An antibody Fv against a helical face of an iron-containing redox enzyme family protein

How does an antibody hold on to a surface where greasy side chains and charges lie side by side? Covering the nonpolar parts releases water, but any polar group buried along the way needs a new partner. That was the problem posed by a largely helical site on an iron-containing redox enzyme family protein from a Bdellovibrionales bacterium. All structures here were models, and each shift in binding was a computed prediction that no measurement has checked.

The target sequence was: MRLNESLTNELKQTTTLIEEINWDAPEVYADWLSQTYHFVRHTTRLLALAAGVASLDQQSYHQQFLYHLKEEYGHEKIALADLKALGLPLRAERPQTQRFYHTTRTLIQSHGPVGLFGYMHFLEALAVHMGPAAYEKVRRTFGSKCGRFLAVHGEEDIKHVEETLKTLADCAEEDMDTILDGLRLAGEQYRSLLAAIIQDYRPKLQAA

The starting Fv was: VH: QVQLVQSGAEVKKPGASVKVSCKASGYTFTLYNISWVRQAPGQGLEWMGVIRIFPGNAYAQKLQGRVTMTTDTSTSTAYMELRSLRSDDTAVYYCARQDGRTPGVWGQGTTVTVSS VL: DIQMTQSPSSLSASVGDRVTITCRASEDIYKLLSWYQQKPGKAPKLLIYAASKLQTGVPSRFSGSGSGTDFTLTISSLQPEDFATYYCQQNVFSYTFGQGTKLEIK

Predicted complex (target, then binder):
Amino acid sequence: MRLNESLTNELKQTTTLIEEINWDAPEVYADWLSQTYHFVRHTTRLLALAAGVASLDQQSYHQQFLYHLKEEYGHEKIALADLKALGLPLRAERPQTQRFYHTTRTLIQSHGPVGLFGYMHFLEALAVHMGPAAYEKVRRTFGSKCGRFLAVHGEEDIKHVEETLKTLADCAEEDMDTILDGLRLAGEQYRSLLAAIIQDYRPKLQAA
Amino acid sequence: QVQLVQSGAEVKKPGASVKVSCKASGYTFTLYNISWVRQAPGQGLEWMGVIRIFPGNAYAQKLQGRVTMTTDTSTSTAYMELRSLRSDDTAVYYCARQDGRTPGVWGQGTTVTVSS
Amino acid sequence: DIQMTQSPSSLSASVGDRVTITCRASEDIYKLLSWYQQKPGKAPKLLIYAASKLQTGVPSRFSGSGSGTDFTLTISSLQPEDFATYYCQQNVFSYTFGQGTKLEIK
Repeated sequence: MRLNESLTNELKQTTTLIEEINWDAPEVYADWLSQTYHFVRHTTRLLALAAGVASLDQQSYHQQFLYHLKEEYGHEKIALADLKALGLPLRAERPQTQRFYHTTRTLIQSHGPVGLFGYMHFLEALAVHMGPAAYEKVRRTFGSKCGRFLAVHGEEDIKHVEETLKTLADCAEEDMDTILDGLRLAGEQYRSLLAAIIQDYRPKLQAA
Repeated sequence: QVQLVQSGAEVKKPGASVKVSCKASGYTFTLYNISWVRQAPGQGLEWMGVIRIFPGNAYAQKLQGRVTMTTDTSTSTAYMELRSLRSDDTAVYYCARQDGRTPGVWGQGTTVTVSS
Repeated sequence: DIQMTQSPSSLSASVGDRVTITCRASEDIYKLLSWYQQKPGKAPKLLIYAASKLQTGVPSRFSGSGSGTDFTLTISSLQPEDFATYYCQQNVFSYTFGQGTKLEIK
């Protein structure tokens, strides 16, 4: 109940910024792909860290994160391949991108494996809800080979969303508080990344 | 267990409207899209539309202007309303939960018969 | 809209046969294609998603392949319970179905 309401709130706020992104502009899309590459390559490392710090009493978390890691392995390379198909170079990692995964690393180190759930739950739900429409737009503008990262996300991500809900059904209140804080921070920090991209590519509005 | 239970069969006259309900249980209703698919007697499957948060509902081109799809999150129920019914709207109407992009769990179907 | 064309429209086969059904999209849909089985009087059942991924609980004799515009559903050794109508669906936008392939026992 609390987790689903918090997730819905973060997704709604993030949708507003996704609608502001000019997906038709190749430089904007290239920057988004680049930042996606930069943080997704840390996802398997975060999963490994969370799985590794799980105690023997946290077997369900350990197993879930290992299964997740297997499915996420190599996904950053898809974003890189899309960027190559778009014909634009990899952009430098933004400070907002770095903060996005570093906050979660800190939560895992200070609170154990529950420190990962908010970040992963946010990203996977976002991919499920936003990925299809984003792919449709990118496919029309740049062709299907430029949108493979957006295309491969959905079906497995929704399974992970459901597994997380089941795993957390009986979770202690202080653990749930940690998870909700992580989810809120992930939403805020991802939106901060989107806002930075939007701001950097607004020179057209100034020229008008 | 994930279930979608649809409202019962309907008999309508041409020009009327029909509203089919689809009650969901066993999962978090607000996290999934709902598709509607119909099947005329002896015919194939025809996609009608999808209920989704982003970028909003989409409907089959041939049904634009005649169909409205809504949800009631307090009851975990999706609705499909088809207006200005014609005899060729006679079909079994299915709701389905989209697991990502793909309708993975289907309701039992609702027979709608449009006859003079 | 993206048009989906299945071949053949109908097919007769014996238990134990290898059966192949094809689906062609009018545009490149990458791997965003699903396959369904429908028996008379029943709702469709998802078999394959993302062109080649087997849905949980579906027997391993079912497989899917393809990318781009040309896709194949294969049943490696037909069983009595496999006679049904089979549909493909593209999952990019407007979500159109193929016209169906009716598989009958010879």

Residues are numbered sequentially along each chain, without an antibody numbering scheme. At the start, the heavy chain reached the target's first helix and the stretch around target His129, while the light chain lay across target Tyr135, Arg139 and Val152. A script chose the mutations, and each variant was compared with the parent sequence, meaning the best design up to that point.

Heavy-chain F54D ranked lower than the parent sequence. In CDR-H2, the phenylalanine had rested against target Thr15, Ile18, Glu19, Met130 and Ala133, whereas the aspartate only grazed Thr15 and Glu19. Giving up a nonpolar ring and placing an acid near a glutamate probably both carried a cost.

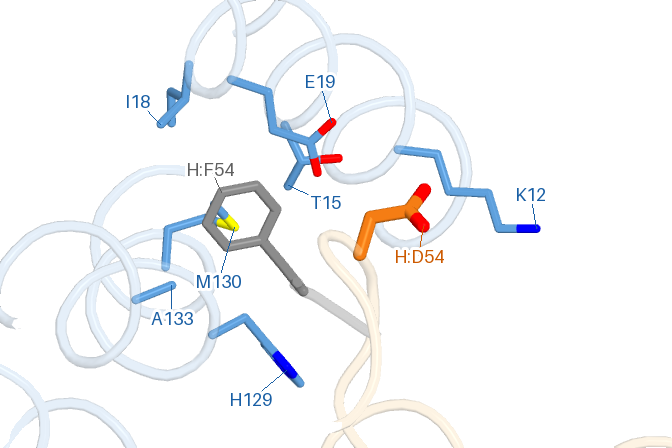
Heavy-chain F54D is shown near target Thr15, Ile18, Glu19 and Met130, with the old side chain gray, the new one orange and target residues blue. Each close-up shows one of several predicted models, with close polar atoms joined by dashes; the text follows the consensus of the predictions, so the two can differ.

Heavy-chain R97N with light-chain Y30Q+V92W was strongly disfavored by the calculation. The variant could not be placed reliably on the target, so its contacts were unknown. In the parent sequence, heavy-chain Arg97 had no consistent partner, light-chain Tyr30 covered target Arg148, Ala151 and Val152, and light-chain Val92 met target Tyr135 and Arg139. Removing one ring while adding a bulkier one nearby may have spoiled the fit.

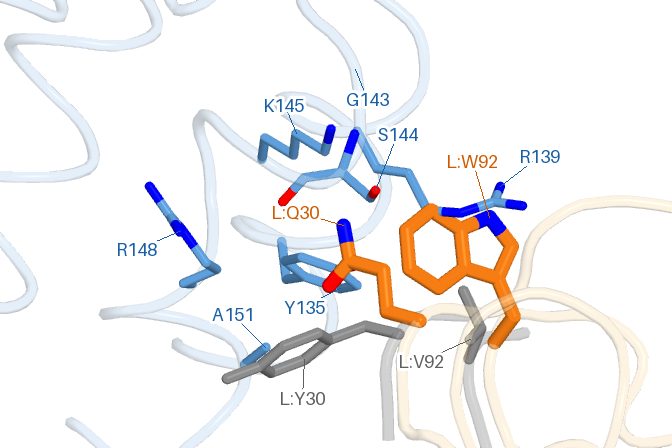
Light-chain Y30Q+V92W is laid onto the earlier design's pose, near target Tyr135, Arg139, Arg148 and Ala151.

Light-chain L32V came out ahead in the prediction and became the parent sequence. This CDR-L1 leucine had touched target Tyr135 and Ala151, and the shorter valine met target Val152 instead. Light-chain Tyr30 gained a hydrogen bond to target Tyr135, and heavy-chain Arg52 formed a salt bridge with target Glu136, although light-chain Asp28 lost its hydrogen bonds. The smaller side chain may have let its neighbors settle more closely.

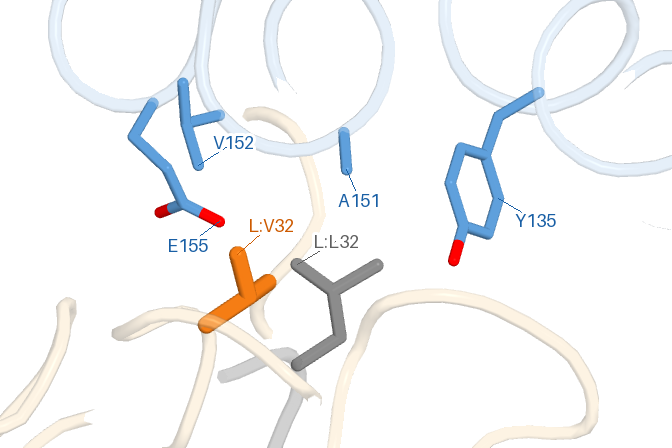
Light-chain L32V is shown with target Tyr135, Ala151 and Val152.

On that new background, light-chain Y30Q was computed to be unfavorable. The tyrosine had spread across target Tyr135, Ser144, Arg148, Ala151 and Val152, hydrogen bonding to Tyr135 and the Ser144 backbone. Glutamine kept only the contacts with Arg148 and Val152. A flexible amide was apparently a poor substitute for a broad, flat ring.

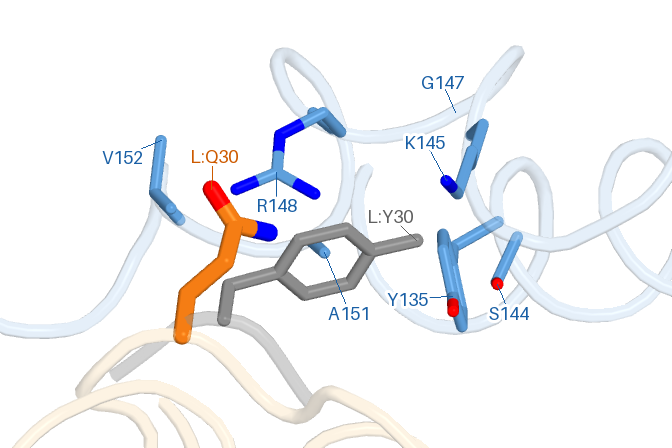
Light-chain Y30Q is shown among target Tyr135, Ser144, Arg148, Ala151 and Val152.

Heavy-chain T28I+F54W with light-chain V32A+Y49F ranked far lower, and the binder shifted on the target. Heavy-chain Phe54 had by then been lying against target Leu11, Lys12, Thr15, His129 and Met130, but tryptophan sat over toward Glu19, Trp23 and Ala134. Heavy-chain Ile28 made firmer contact with target Asn4. Light-chain Ala32 lost target Val152, and light-chain Phe49 lacked the hydroxyl that had bonded to target Glu156. The larger ring may have displaced the binder, though no mutation could be singled out.

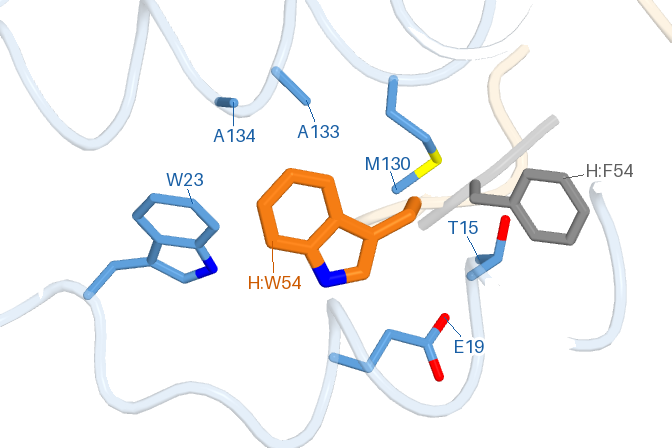
Heavy-chain F54W is shown near target Glu19, Trp23, Met130 and Ala134, with the old binder laid onto the new pose.

Light-chain Y49W ranked about level with the parent sequence and was not kept. This framework tyrosine had hydrogen bonded to target Glu156 and leaned on Lys159. Tryptophan gave up the bond but lay against target Glu155, Glu156 and Lys159, so the added surface perhaps offset the loss.

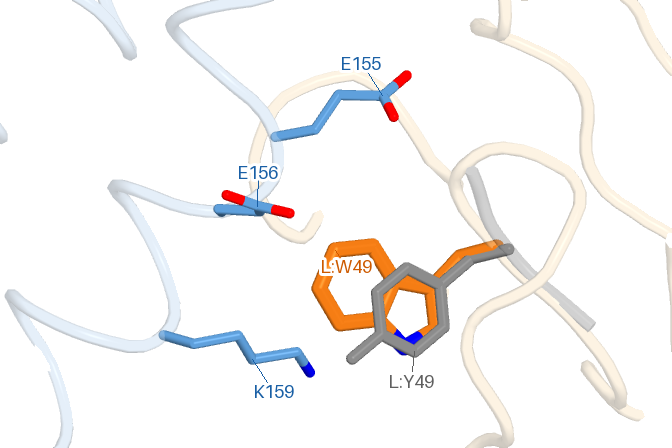
Light-chain Y49W is shown beside target Glu155, Glu156 and Lys159.

Heavy-chain T28G+R97Y+T102V with light-chain Y30L came out far behind in the prediction, in a shifted pose. Heavy-chain Arg97 had acquired a salt bridge to target Glu162 in the parent sequence, and tyrosine offered nothing lasting in its place. Light-chain Leu30 retained some nonpolar contact but lost target Ser144, Ala151 and the hydrogen bonds. Heavy-chain Gly28 bonded to target Asn4 through its backbone and heavy-chain Val102 reached target Ile158, evidently without making up the difference.

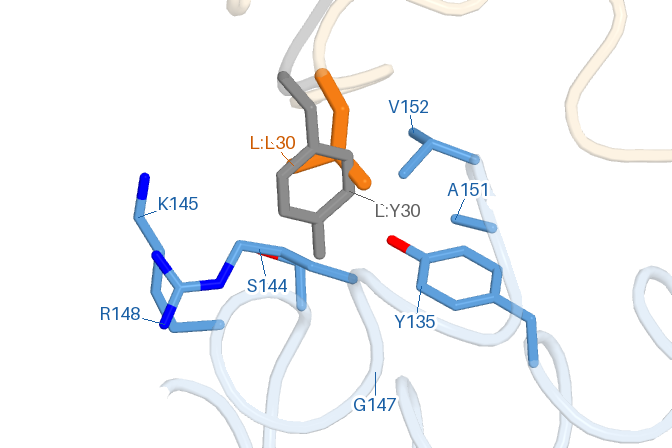
Light-chain Y30L is shown with target Tyr135, Ser144, Arg148, Ala151 and Val152.

The calculation strongly disfavored heavy-chain L31A+Y32E with light-chain Y49F. In CDR-H1, Ala31 lost the backbone hydrogen bond that Leu31 had made to target His129. Heavy-chain Tyr32 had touched target Ile158 and bonded to Glu162, whereas glutamate engaged neither and was plausibly repelled by that acid. Light-chain Phe49 again lacked the bond to target Glu156. Any of these losses could have contributed.

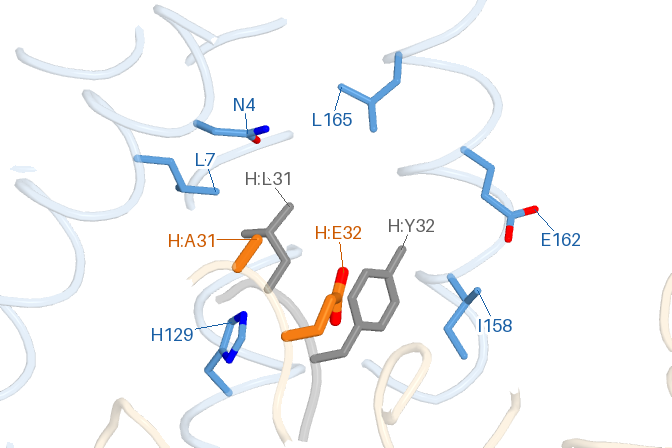
Heavy-chain L31A+Y32E is shown near target His129, Ile158 and Glu162.

Heavy-chain L31V+R97K+T102D also ranked far lower. Val31 preserved the backbone bond to target His129, and Lys97 preserved the salt bridge to target Glu162. In CDR-H3, however, Asp102 put a negative charge next to target Glu155, which threonine had merely brushed. Repulsion was a reasonable suspect, although heavy-chain Tyr32 and Arg52 also lost polar contacts and the mutations were not tested separately.

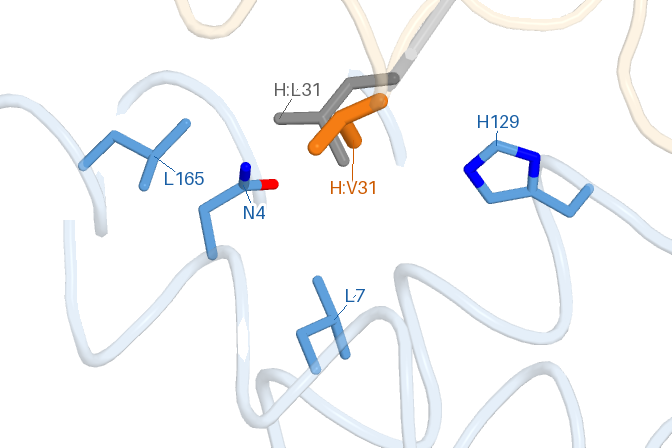
Heavy-chain L31V is shown with target Asn4, Leu7, His129 and Leu165.

Heavy-chain R101G was computed to be highly unfavorable. This CDR-H3 arginine had run along target Pro132, Ala151 and Glu155 and donated hydrogen bonds to the backbone of Leu150 and Ala151. Glycine maintained none of this. Backbone carbonyls near the end of a helix are good partners for a guanidinium group, so the arginine probably served as an anchor, and glycine may also have loosened the loop.

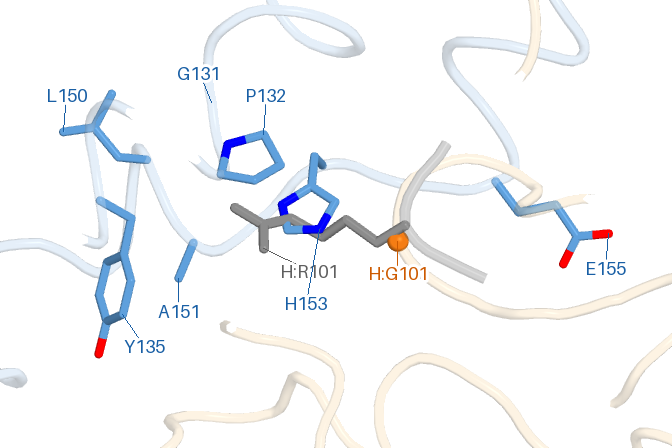
Heavy-chain R101G is shown beside target Pro132, Leu150, Ala151 and Glu155.

Heavy-chain T28V+R52N+F54S+R101K fell far behind in the prediction. Lys101 still bonded to the target backbone at Leu150 and Ala151, but lacked arginine's contact with Pro132. Asn52 lost the salt bridge to target Glu136, and Ser54 traded the ring's broad contact for a hydrogen bond to target Thr15. Val28 added contact with target Asn4 and Leu165. With so much changed, whether lysine alone could replace arginine remained open.

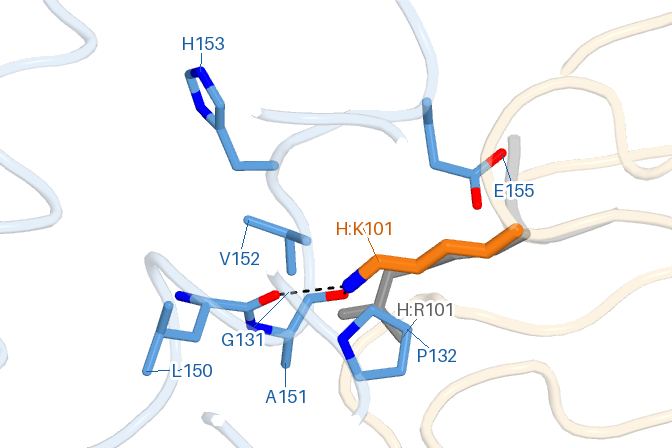
Heavy-chain R101K is shown with target Pro132, Leu150, Ala151 and Glu155.

Heavy-chain Y32V+I53E+G100A was disfavored by the calculation. Ala100 pressed against target Val128 and Ile158, which glycine had only skimmed, while position 53 exchanged a faint contact with target His129 for one with Thr8. Val32 lost the tyrosine's hold on target Ile158 and Glu162, and the salt bridges from heavy-chain Arg52 and Arg97 disappeared. Those losses seemingly outweighed the added methyl group.

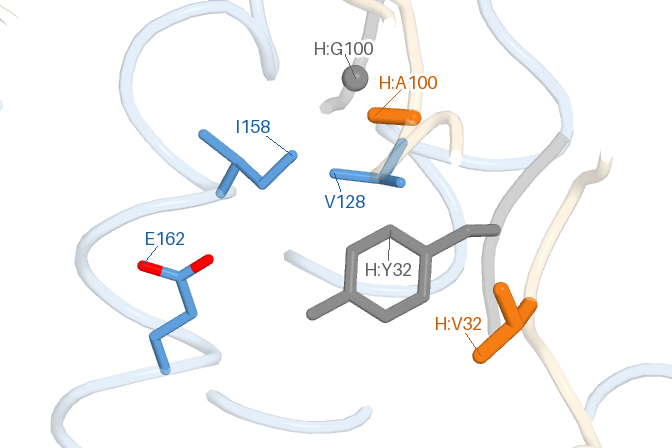
Heavy-chain Y32V+G100A is shown near target Val128, Ile158 and Glu162.

Heavy-chain T28A with light-chain K53R+F93L ranked higher and became the parent sequence. In CDR-L2, Lys53 had paired with target Glu156, while arginine formed its salt bridge with target Glu71, in another part of the sequence. Light-chain Leu93 stayed against target Glu136 but lost Arg139. Heavy-chain Ala28 sat more closely against target Asn4, and neighboring Leu31 gained contact with Asn4 and Leu7. The new ion pair may have helped, but this variant could not apportion the credit.

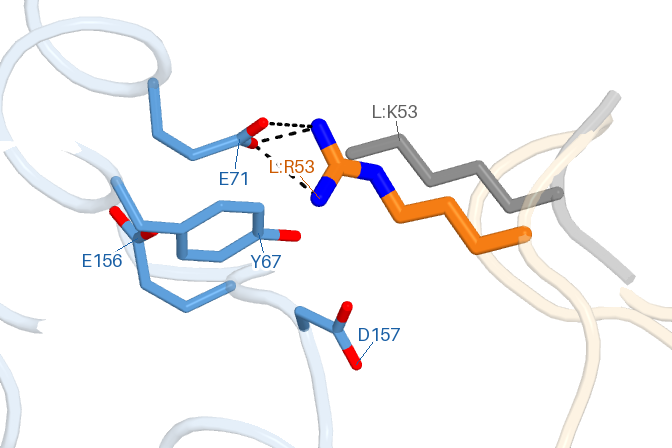
Light-chain K53R is shown among target Tyr67, Glu71, Glu156 and Asp157.

Heavy-chain T30E left the ranking essentially unchanged and was set aside. Threonine had hydrogen bonded to target Thr8, whereas glutamate only brushed Asn4 and Thr8. That bond appeared to be worth little, perhaps because water could replace it.

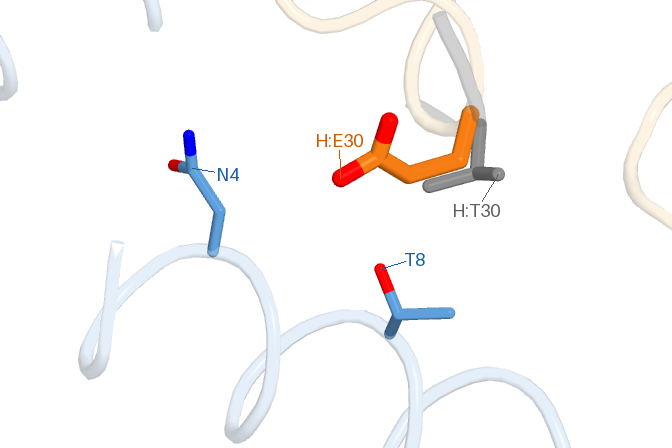
Heavy-chain T30E is shown beside target Asn4 and Thr8.

The reversion heavy-chain A28T came out roughly even in the prediction, so alanine stayed. Threonine kept the contact with target Asn4 and added a hydrogen bond to it. Since either residue served, the earlier gain more likely came from light-chain K53R, F93L or both.

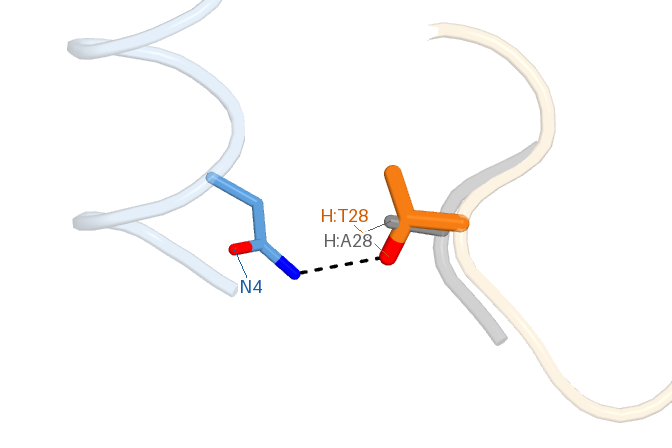
Heavy-chain A28T is shown next to target Asn4.

Light-chain Y30T ranked much lower than the parent sequence. Of the patch that tyrosine had covered, threonine reached only target Arg148, and light-chain Val32 also lost target Val152. As with glutamine, a smaller polar side chain seemed unable to fill this space.

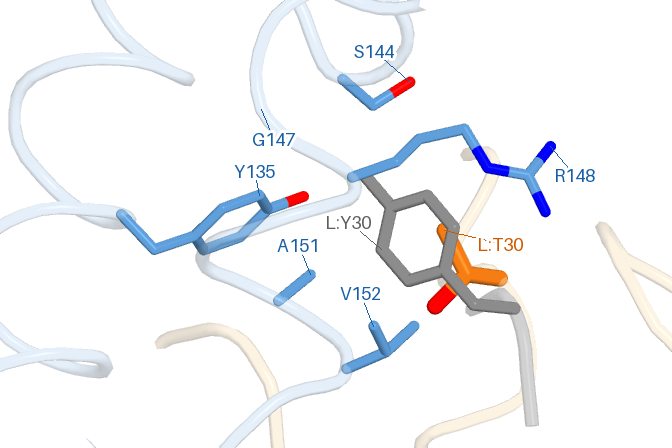
Light-chain Y30T is shown with target Tyr135, Ser144, Arg148, Ala151 and Val152.

Heavy-chain T30E+P55T+Q98L with light-chain Y30F was favored by the calculation and was carried forward. Light-chain Phe30 covered the same target residues as tyrosine without its hydrogen bonds, suggesting that the ring mattered more than the hydroxyl. Heavy-chain Thr55 kept target Ala133 but lost Glu19, and heavy-chain Phe54 gained target Thr8. Heavy-chain Glu30, neutral when tried alone, again gave up the bond to Thr8, and position 98 had no lasting target contact before or after. The contacts did not clearly explain the improvement.

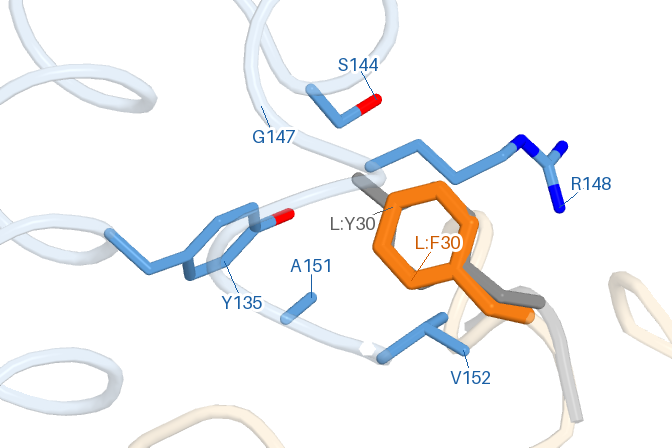
Light-chain Y30F is shown among target Tyr135, Ser144, Arg148, Ala151 and Val152.

That variant was the best overall, ranking far higher than the start with a confidently predicted interface. It carried heavy-chain T28A+T30E+P55T+Q98L and light-chain Y30F+L32V+K53R+F93L.

Its sequence was: VH: QVQLVQSGAEVKKPGASVKVSCKASGYAFELYNISWVRQAPGQGLEWMGVIRIFTGNAYAQKLQGRVTMTTDTSTSTAYMELRSLRSDDTAVYYCARLDGRTPGVWGQGTTVTVSS VL: DIQMTQSPSSLSASVGDRVTITCRASEDIFKVLSWYQQKPGKAPKLLIYAASRLQTGVPSRFSGSGSGTDFTLTISSLQPEDFATYYCQQNVLSYTFGQGTKLEIK

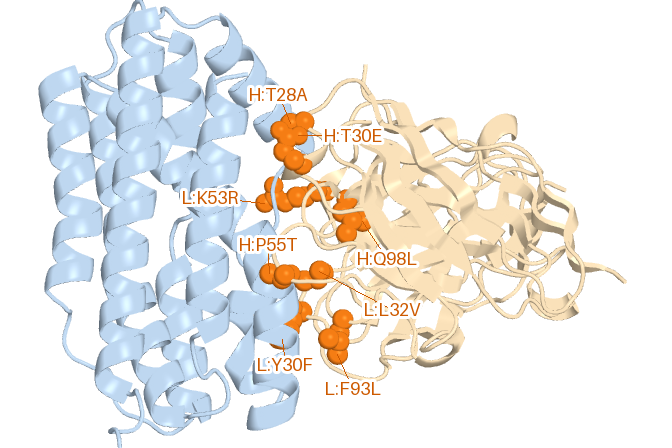
The whole final complex is shown with the target pale blue, the binder pale orange and the side chains that differ from the start as orange spheres.

So what did this target want from a binder? The predictions favored an interface carried by an aromatic ring at light-chain 30, across the target patch from Tyr135 to Val152, a phenylalanine at heavy-chain 54, between the first helix and His129, and an arginine at heavy-chain 101, bonded to the backbone of target Leu150 and Ala151. Valine was preferred to leucine at light-chain 32. Around these, the best model paired heavy-chain Arg52 with target Glu136, light-chain Arg53 with target Glu71 and Asp157, and light-chain Glu27 and Asp28 with target Arg139 and Arg148.

Heavy-chain 28 and 30 and light-chain 49 tolerated the single substitutions tried there. The predictions argued against replacing either key ring with a small or polar side chain, and against stripping away heavy-chain Arg101. Less certainly, because the evidence came from combined mutations, they disfavored enlarging heavy-chain 54, removing heavy-chain Tyr32, or setting new acids against target Glu155 and Glu162.